The starting design is a 93-residue helical minibinder directed at the acyl carrier protein of Holospora.

Target sequence: MGIDHSNSSVSLETKKKSVDEVFREISEILSQSVAHGKEITMESSITGTFGADSLDQIELVMDLERKFGCKISDEDISKLGTVGEIVELIMRLSSCEEKV

Starting binder sequence: SLNPDQRLAARVVRLVKGYAAEILSTIIRTGDERRTVELAAKALTALPAGIEGVSDRDARRLLKNYYRRFQRVHAWTVRRAREQAIAAGLINQ

In silico complex, binder last:
């Protein structure tokens, strides 16, 4: 009888932004653009919860690129649905650290 | 709750947003500034004909704000496409 041995403690001590820090920074952008006082959680849907239209979504991408110094591909833009997904995207792009 | 003027302004925004998807699709696919401007101009001229009870000044202010946002997104999209083409060696600039 097999017991799950994938007890991996991935402990990377780097000076990278945490999920919480990225969430706070994204939340600030959202509060200034589409949220307008609504509660922002990882489960919040950009189009559903905040009612963002296509123009709002492109402007959000513009703000994210500027804030985090990154380039978001067309494929990644099409996958943005929830705040949590945006956080995950930024964490992934930041871990690659692309210099501009 | 929204007052009657705010409800009518929201209806104006929804009408303009009906053009927004076509405008954004045109920008993304072609970068055709002329057609983008034509679609935005069509949205501006359709406003008074389709919506009663909206103050002309407030409706035009809302629509001008949308038009300015479209222009900004258009400029960003064109610059992004040009940068990608230069990086791929497709054009010089």
């Amino acid at each position: 009888m097999g017991i799950d041995h994938s007890n991996s403690s991935v402990s990377l001590e780097t000076k990278k932004k945490s999920v919480d820090e990225v969430f706070r920074e994204i939340s600030e952008i959202l509060s200034q653009s589409v949220a307008h006082g609504k509660e922002i959680t990882m489960e919040s849907s950009i189009t559903g919860t905040f009612g963002a239209d296509s123009l709002d979504q492109i402007e959000l991408v513009m703000d994210l690129e500027r804030k985090f110094g990154c380039k978001i591909s067309d494929e990644d833009i099409s996958k943005l649905g929830t705040v949590g997904e945006i956080v995950e995207l930024i964490m992934r792009l930041s871990s690659c650290e692309e210099k501009v | 709750s929204l007052n009657p003027d705010q409800r009518l302004a929201a209806r104006v925004v929804r009408l303009v947003k009906g053009y927004a998807a076509e405008i954004l699709s045109t920008i993304i696919r072609t970068g055709d500034e002329r057609r983008t401007v034509e679609l935005a101009a069509k949205a501006l001229t359709a406003l008074p004909a389709g919506i009663e009870g909206v103050s002309d000044r407030d409706a035009r202010r809302l629509l001008k704000n949308y038009y300015r946002r479209f222009q900004r997104v258009h400029a960003w999209t064109v610059r992004r496409a040009r940068e990608q083409a230069i990086a791929a060696g497709l054009i010089n600039q």

All structures and changes in binding described here are computed predictions, not measurements.

The binder meets the target mainly through helix 3. Binder V73 and W76 cover a hydrophobic patch formed by target L55, I58, V61 and M62. Around it, binder arginines form salt bridges with target acids: R69 with D56 and E59, R72 with E59, and R80 with E65 and D74. Binder Y66 contacts target D53 and L55, while L24 in binder helix 1 rests against target S54.

## Mutant 1: R to H at position 69

Should R be changed to H at position 69, recognition of the target is predicted to deteriorate. The arginine in helix 3 lies against target L55 and E59 and pairs with D56 and E59, whereas the mutant cannot be placed reliably on the target. Histidine is shorter and mostly uncharged, so it probably cannot sustain these salt bridges. The starting design remains the incumbent, the best design so far.

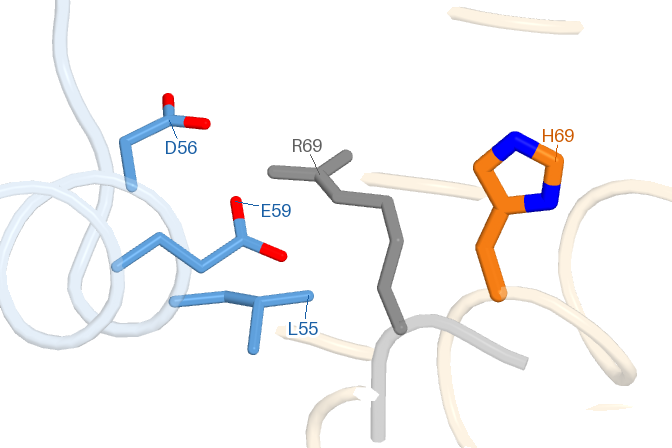
R (gray) to H (orange) at position 69, with the mutant overlaid on the earlier pose and target L55, D56 and E59 in blue. Dashes in these pictures mark polar contacts in a single prediction; the text follows the consensus of the predictions, so the two can differ.

## Mutant 2: W to V at position 76

Within the binder, the W to V change at position 76 decreases predicted affinity. The tryptophan in helix 3 spans target I58, V61 and M62; with valine, no dependable binding arrangement emerges. Valine is hydrophobic but likely too small to cover this patch, and the change is dropped.

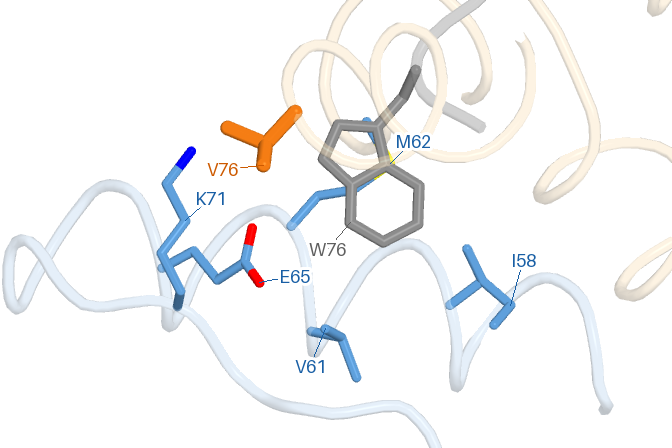
W to V at position 76, overlaid on the earlier pose, with target I58, V61, M62, E65 and K71.

## Mutant 3: T to L at position 77

In silico, T to L at position 77 should raise affinity for the target. The threonine in helix 3 has no lasting target contact, but leucine reaches target I58, plausibly extending the hydrophobic surface beside binder W76. Binder K17 also gains a salt bridge to target D56. This mutant becomes the incumbent.

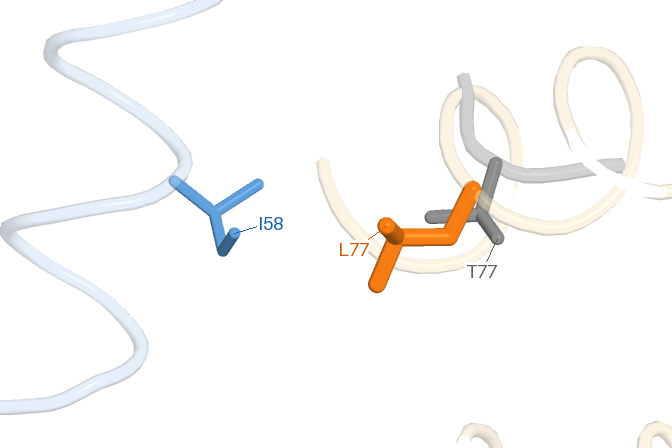
T to L at position 77, with target I58.

## Mutant 4: E to Y at position 33

With E changed to Y at position 33, recognition is expected to continue essentially unaltered. Neither side chain at this helix 2 site holds a target contact, which may be why exchanging a charge for a ring matters little. The glutamate stays.

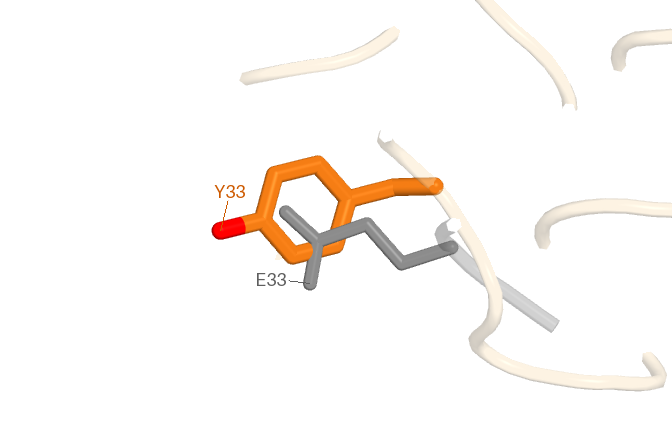
E to Y at position 33, with no target residue near enough to draw.

## Mutant 5: N to P at position 92

The N to P change at position 92 leaves computed affinity about the same. This loop position near the binder's C terminus does not engage the target with either residue. Binder L77 loses its contact with target I58, without evident cost. The change is not carried forward.

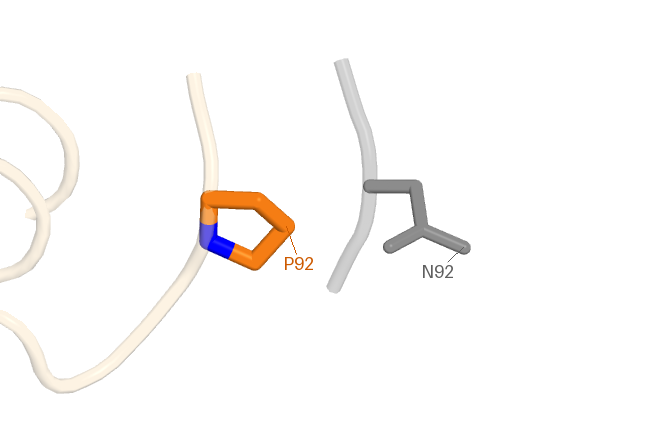
N to P at position 92, with the old binder overlaid on the new pose and no target residue nearby.

## Mutant 6: R to V at position 69

In silico, R to V at position 69 should lower affinity sharply. The incumbent's arginine touches target L55 and bridges to D56 and E59, but the mutant's placement is uncertain. Valine offers neither charge nor reach, and together with the histidine result this suggests that the site calls for a long, positive side chain. The arginine is retained.

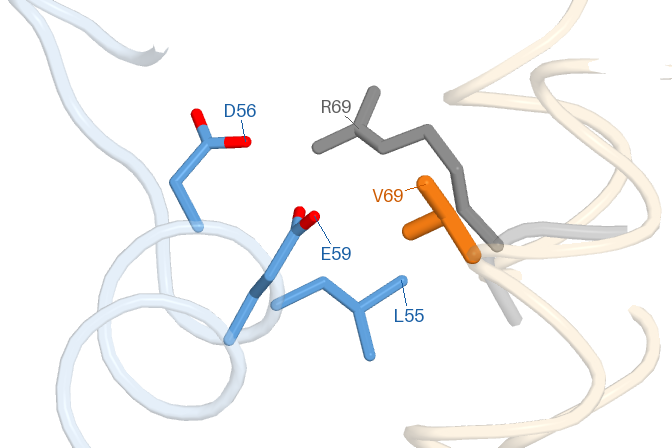
R to V at position 69, with target L55, D56 and E59.

## Mutant 7: Y to L at position 66

Should Y be changed to L at position 66, predicted recognition stays much as it was. The tyrosine in helix 3 hydrogen-bonds to target D53 and leans on L55, while leucine only grazes L55. Binder K17 loses its contacts with target D53 and D56, and binder L77 leaves target I58. A new hydrogen bond from binder W76 to target E65 may partly compensate. The incumbent stands.

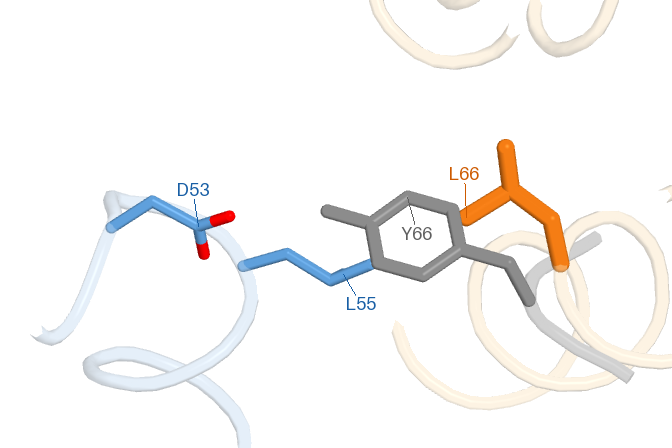
Y to L at position 66, with target D53 and L55.

## Mutant 8: L to A at position 24

Within the binder, the L to A change at position 24 decreases modelled affinity. In the incumbent this helix 1 leucine has no persistent target contact, nor does the alanine, although binder K17 loses its salt bridge to target D56. Direct contacts do not explain the decline; side-chain bulk may help to position helix 1. The leucine is kept.

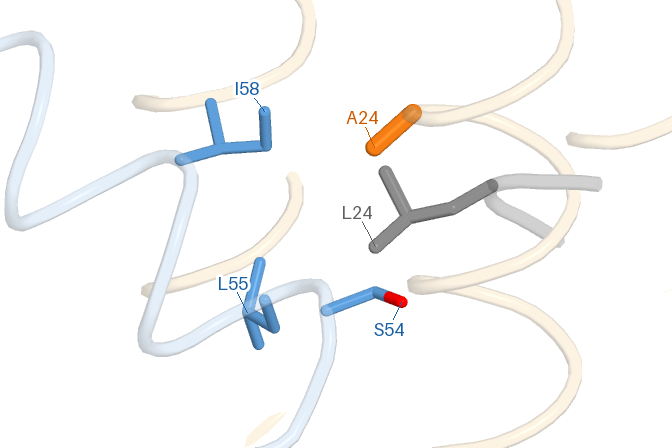
L to A at position 24, with target S54, L55 and I58.

## Mutant 9: L to F at position 24

In silico, L to F at position 24 should not appreciably alter affinity. Phenylalanine, like leucine, makes no consistent contact with the target. Set beside the alanine result, this suggests that hydrophobic bulk matters here more than exact shape. The incumbent is unchanged.

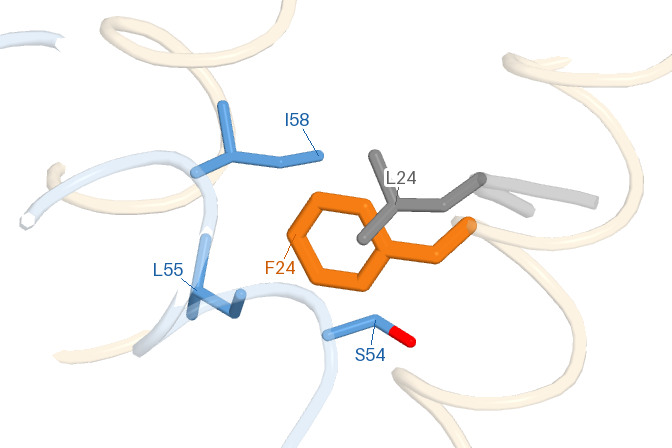
L to F at position 24, with target S54, L55 and I58.

## Mutant 10: F to W at position 70

If F is changed to W at position 70, recognition is expected to remain similar. The phenylalanine in helix 3 only brushes target L55, and tryptophan holds no contact, so the larger ring appears to add nothing. The salt bridge from binder K17 to target D56 is also lost. The change is not adopted.

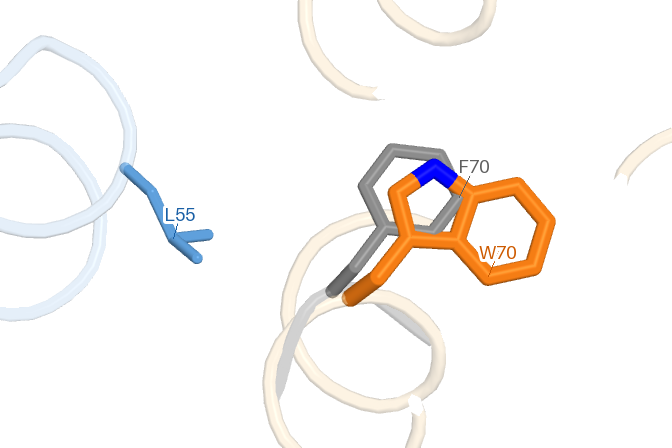
F to W at position 70, with target L55.

## Mutant 11: Y to F at position 66

The Y to F change at position 66 decreases the binder's predicted affinity. Phenylalanine still rests on target L55 but lacks the hydroxyl that bonds to target D53. That loss cannot be the whole explanation, because leucine also lacks the hydroxyl and is tolerated. The contacts leave the difference unresolved, and the tyrosine stays.

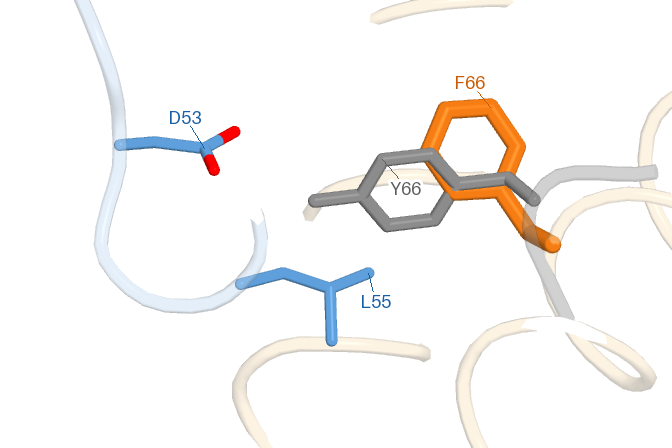
Y to F at position 66, with target D53 and L55.

## Mutant 12: W to V at position 76

In silico, W to V at position 76, now made in the binder carrying L77, should lower affinity greatly. The ring that covers target I58, V61 and M62 is removed, and again the complex has no well-defined arrangement. The neighbouring leucine apparently cannot stand in for the tryptophan, which is retained.

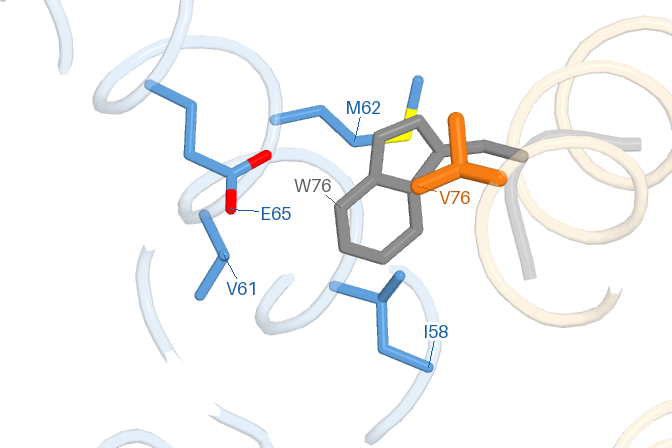
W to V at position 76, with target I58, V61, M62 and E65.

## Mutant 13: R to Q at position 80

Should R be changed to Q at position 80, recognition is predicted to deteriorate severely. The arginine in helix 3 forms salt bridges with target E65 and D74 and a hydrogen bond to the backbone of target I72. The mutant finds no convincing position on the target, probably because the shorter, neutral glutamine cannot reproduce this network. The change is rejected.

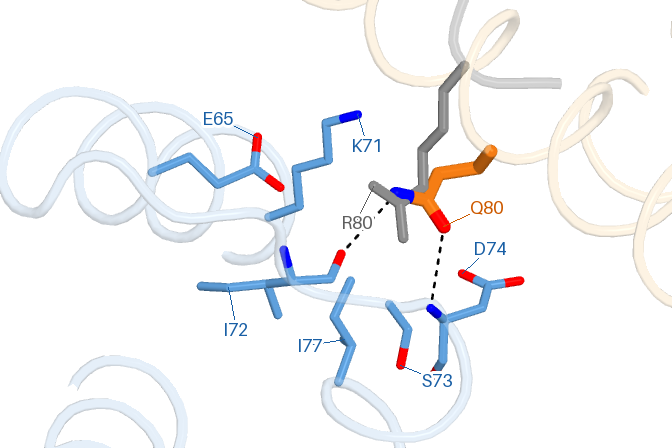
R to Q at position 80, with target E65, K71, I72, S73, D74 and I77.

## Mutant 14: Q to M at position 84

Within the binder, the Q to M change at position 84 decreases computed affinity. In the incumbent, this glutamine late in helix 3 hydrogen-bonds to target D74; with methionine, the binding mode becomes uncertain. Methionine is similar in size but has no donor for a carboxylate, which may account for the result. The glutamine is kept.

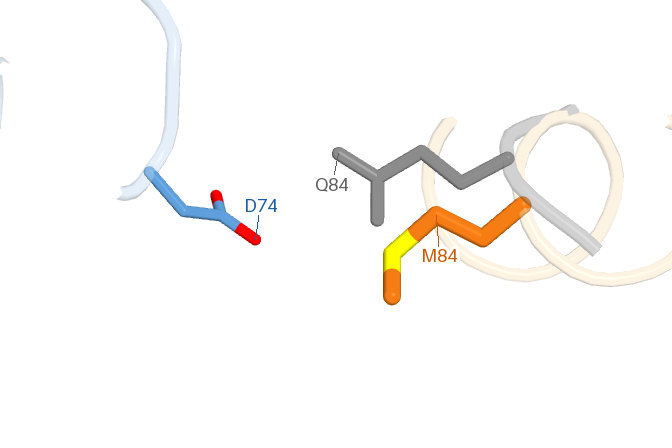
Q to M at position 84, with target D74.

## Mutant 15: N to S at position 3

In silico, N to S at position 3 should leave affinity about level. Neither small polar residue engages the target from this N-terminal loop. The hydrogen bond from binder Y66 to target D53 disappears with no apparent penalty. The incumbent remains.

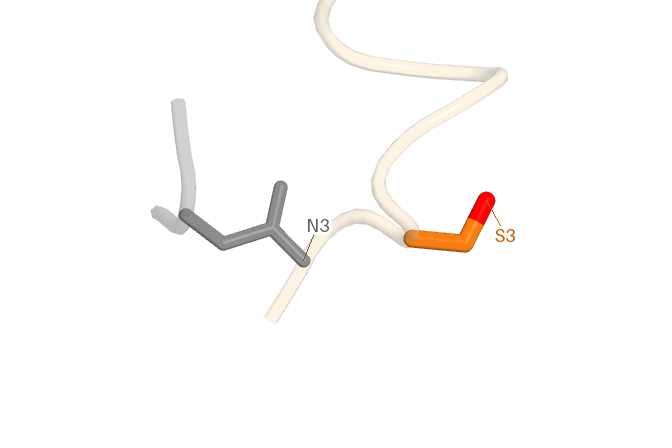
N to S at position 3, with the old binder overlaid on the new pose and no target residue nearby.

## Mutant 16: S to R at position 55

With S changed to R at position 55, recognition is predicted to improve greatly. Neither residue in this binder loop keeps contact with the target, but the interface shifts elsewhere. Binder A20 now lies against target S54 and L55, and binder I23 against target I58. Binder K17 gives up its packing against target D53 and its salt bridge to D56, and binder Y66 loses its hydrogen bond to target D53.

Added positive charge may suit the acidic target, and helix 1 may sit more snugly, but no direct contact of the arginine explains the gain. This mutant becomes the incumbent.

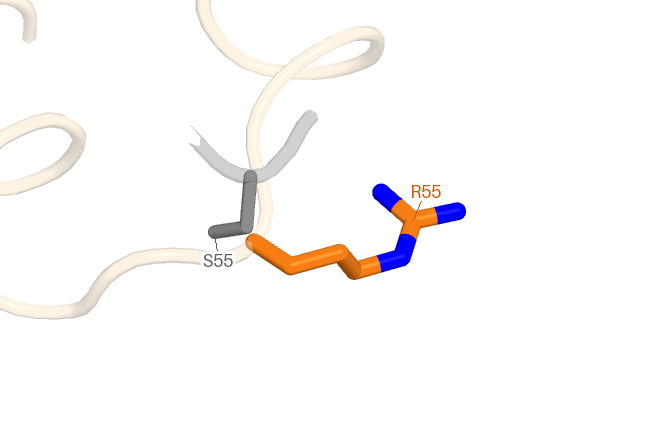
S to R at position 55, with the old binder overlaid on the new pose and no target residue near enough to draw.

## The best design and what the target favors

The best design carries T to L at position 77 and S to R at position 55. It is predicted to bind far better than the starting design, through a confidently modelled interface.

Final binder sequence: SLNPDQRLAARVVRLVKGYAAEILSTIIRTGDERRTVELAAKALTALPAGIEGVRDRDARRLLKNYYRRFQRVHAWLVRRAREQAIAAGLINQ

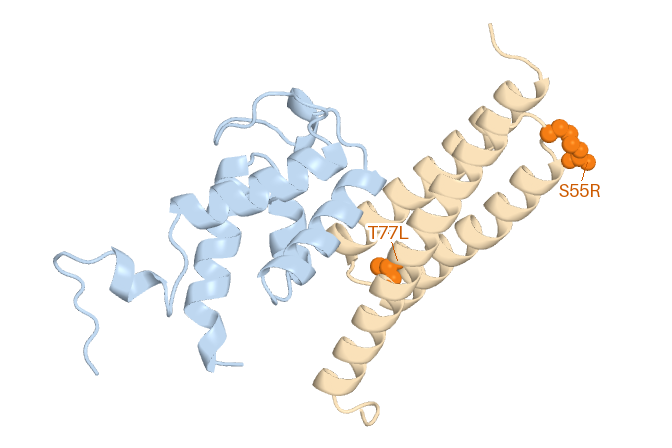
The final complex, with the target pale blue, the binder pale orange and the changed binder side chains L77 and R55 as orange spheres.

The predictions favor a binder that covers the target's hydrophobic patch and meets the surrounding acids with long, positive side chains. Binder helix 3 carries the interface, with a large aromatic at 76, arginines at 69 and 80, and a hydrogen-bond donor at 84. Binder R72 and V73 also contact the target, although neither is tested. Leucine is preferred to threonine at 77, even though its contact with target I58 does not persist in the final complex, and arginine is preferred to serine at 55. Binder helix 1 adds packing through A20, I23, L24, I27 and I28, with a bulky hydrophobic residue favored at 24.

The predictions argue against shrinking binder positions 24 or 76, putting shorter, neutral residues at 69 or 80, and placing methionine at 84 or phenylalanine at 66.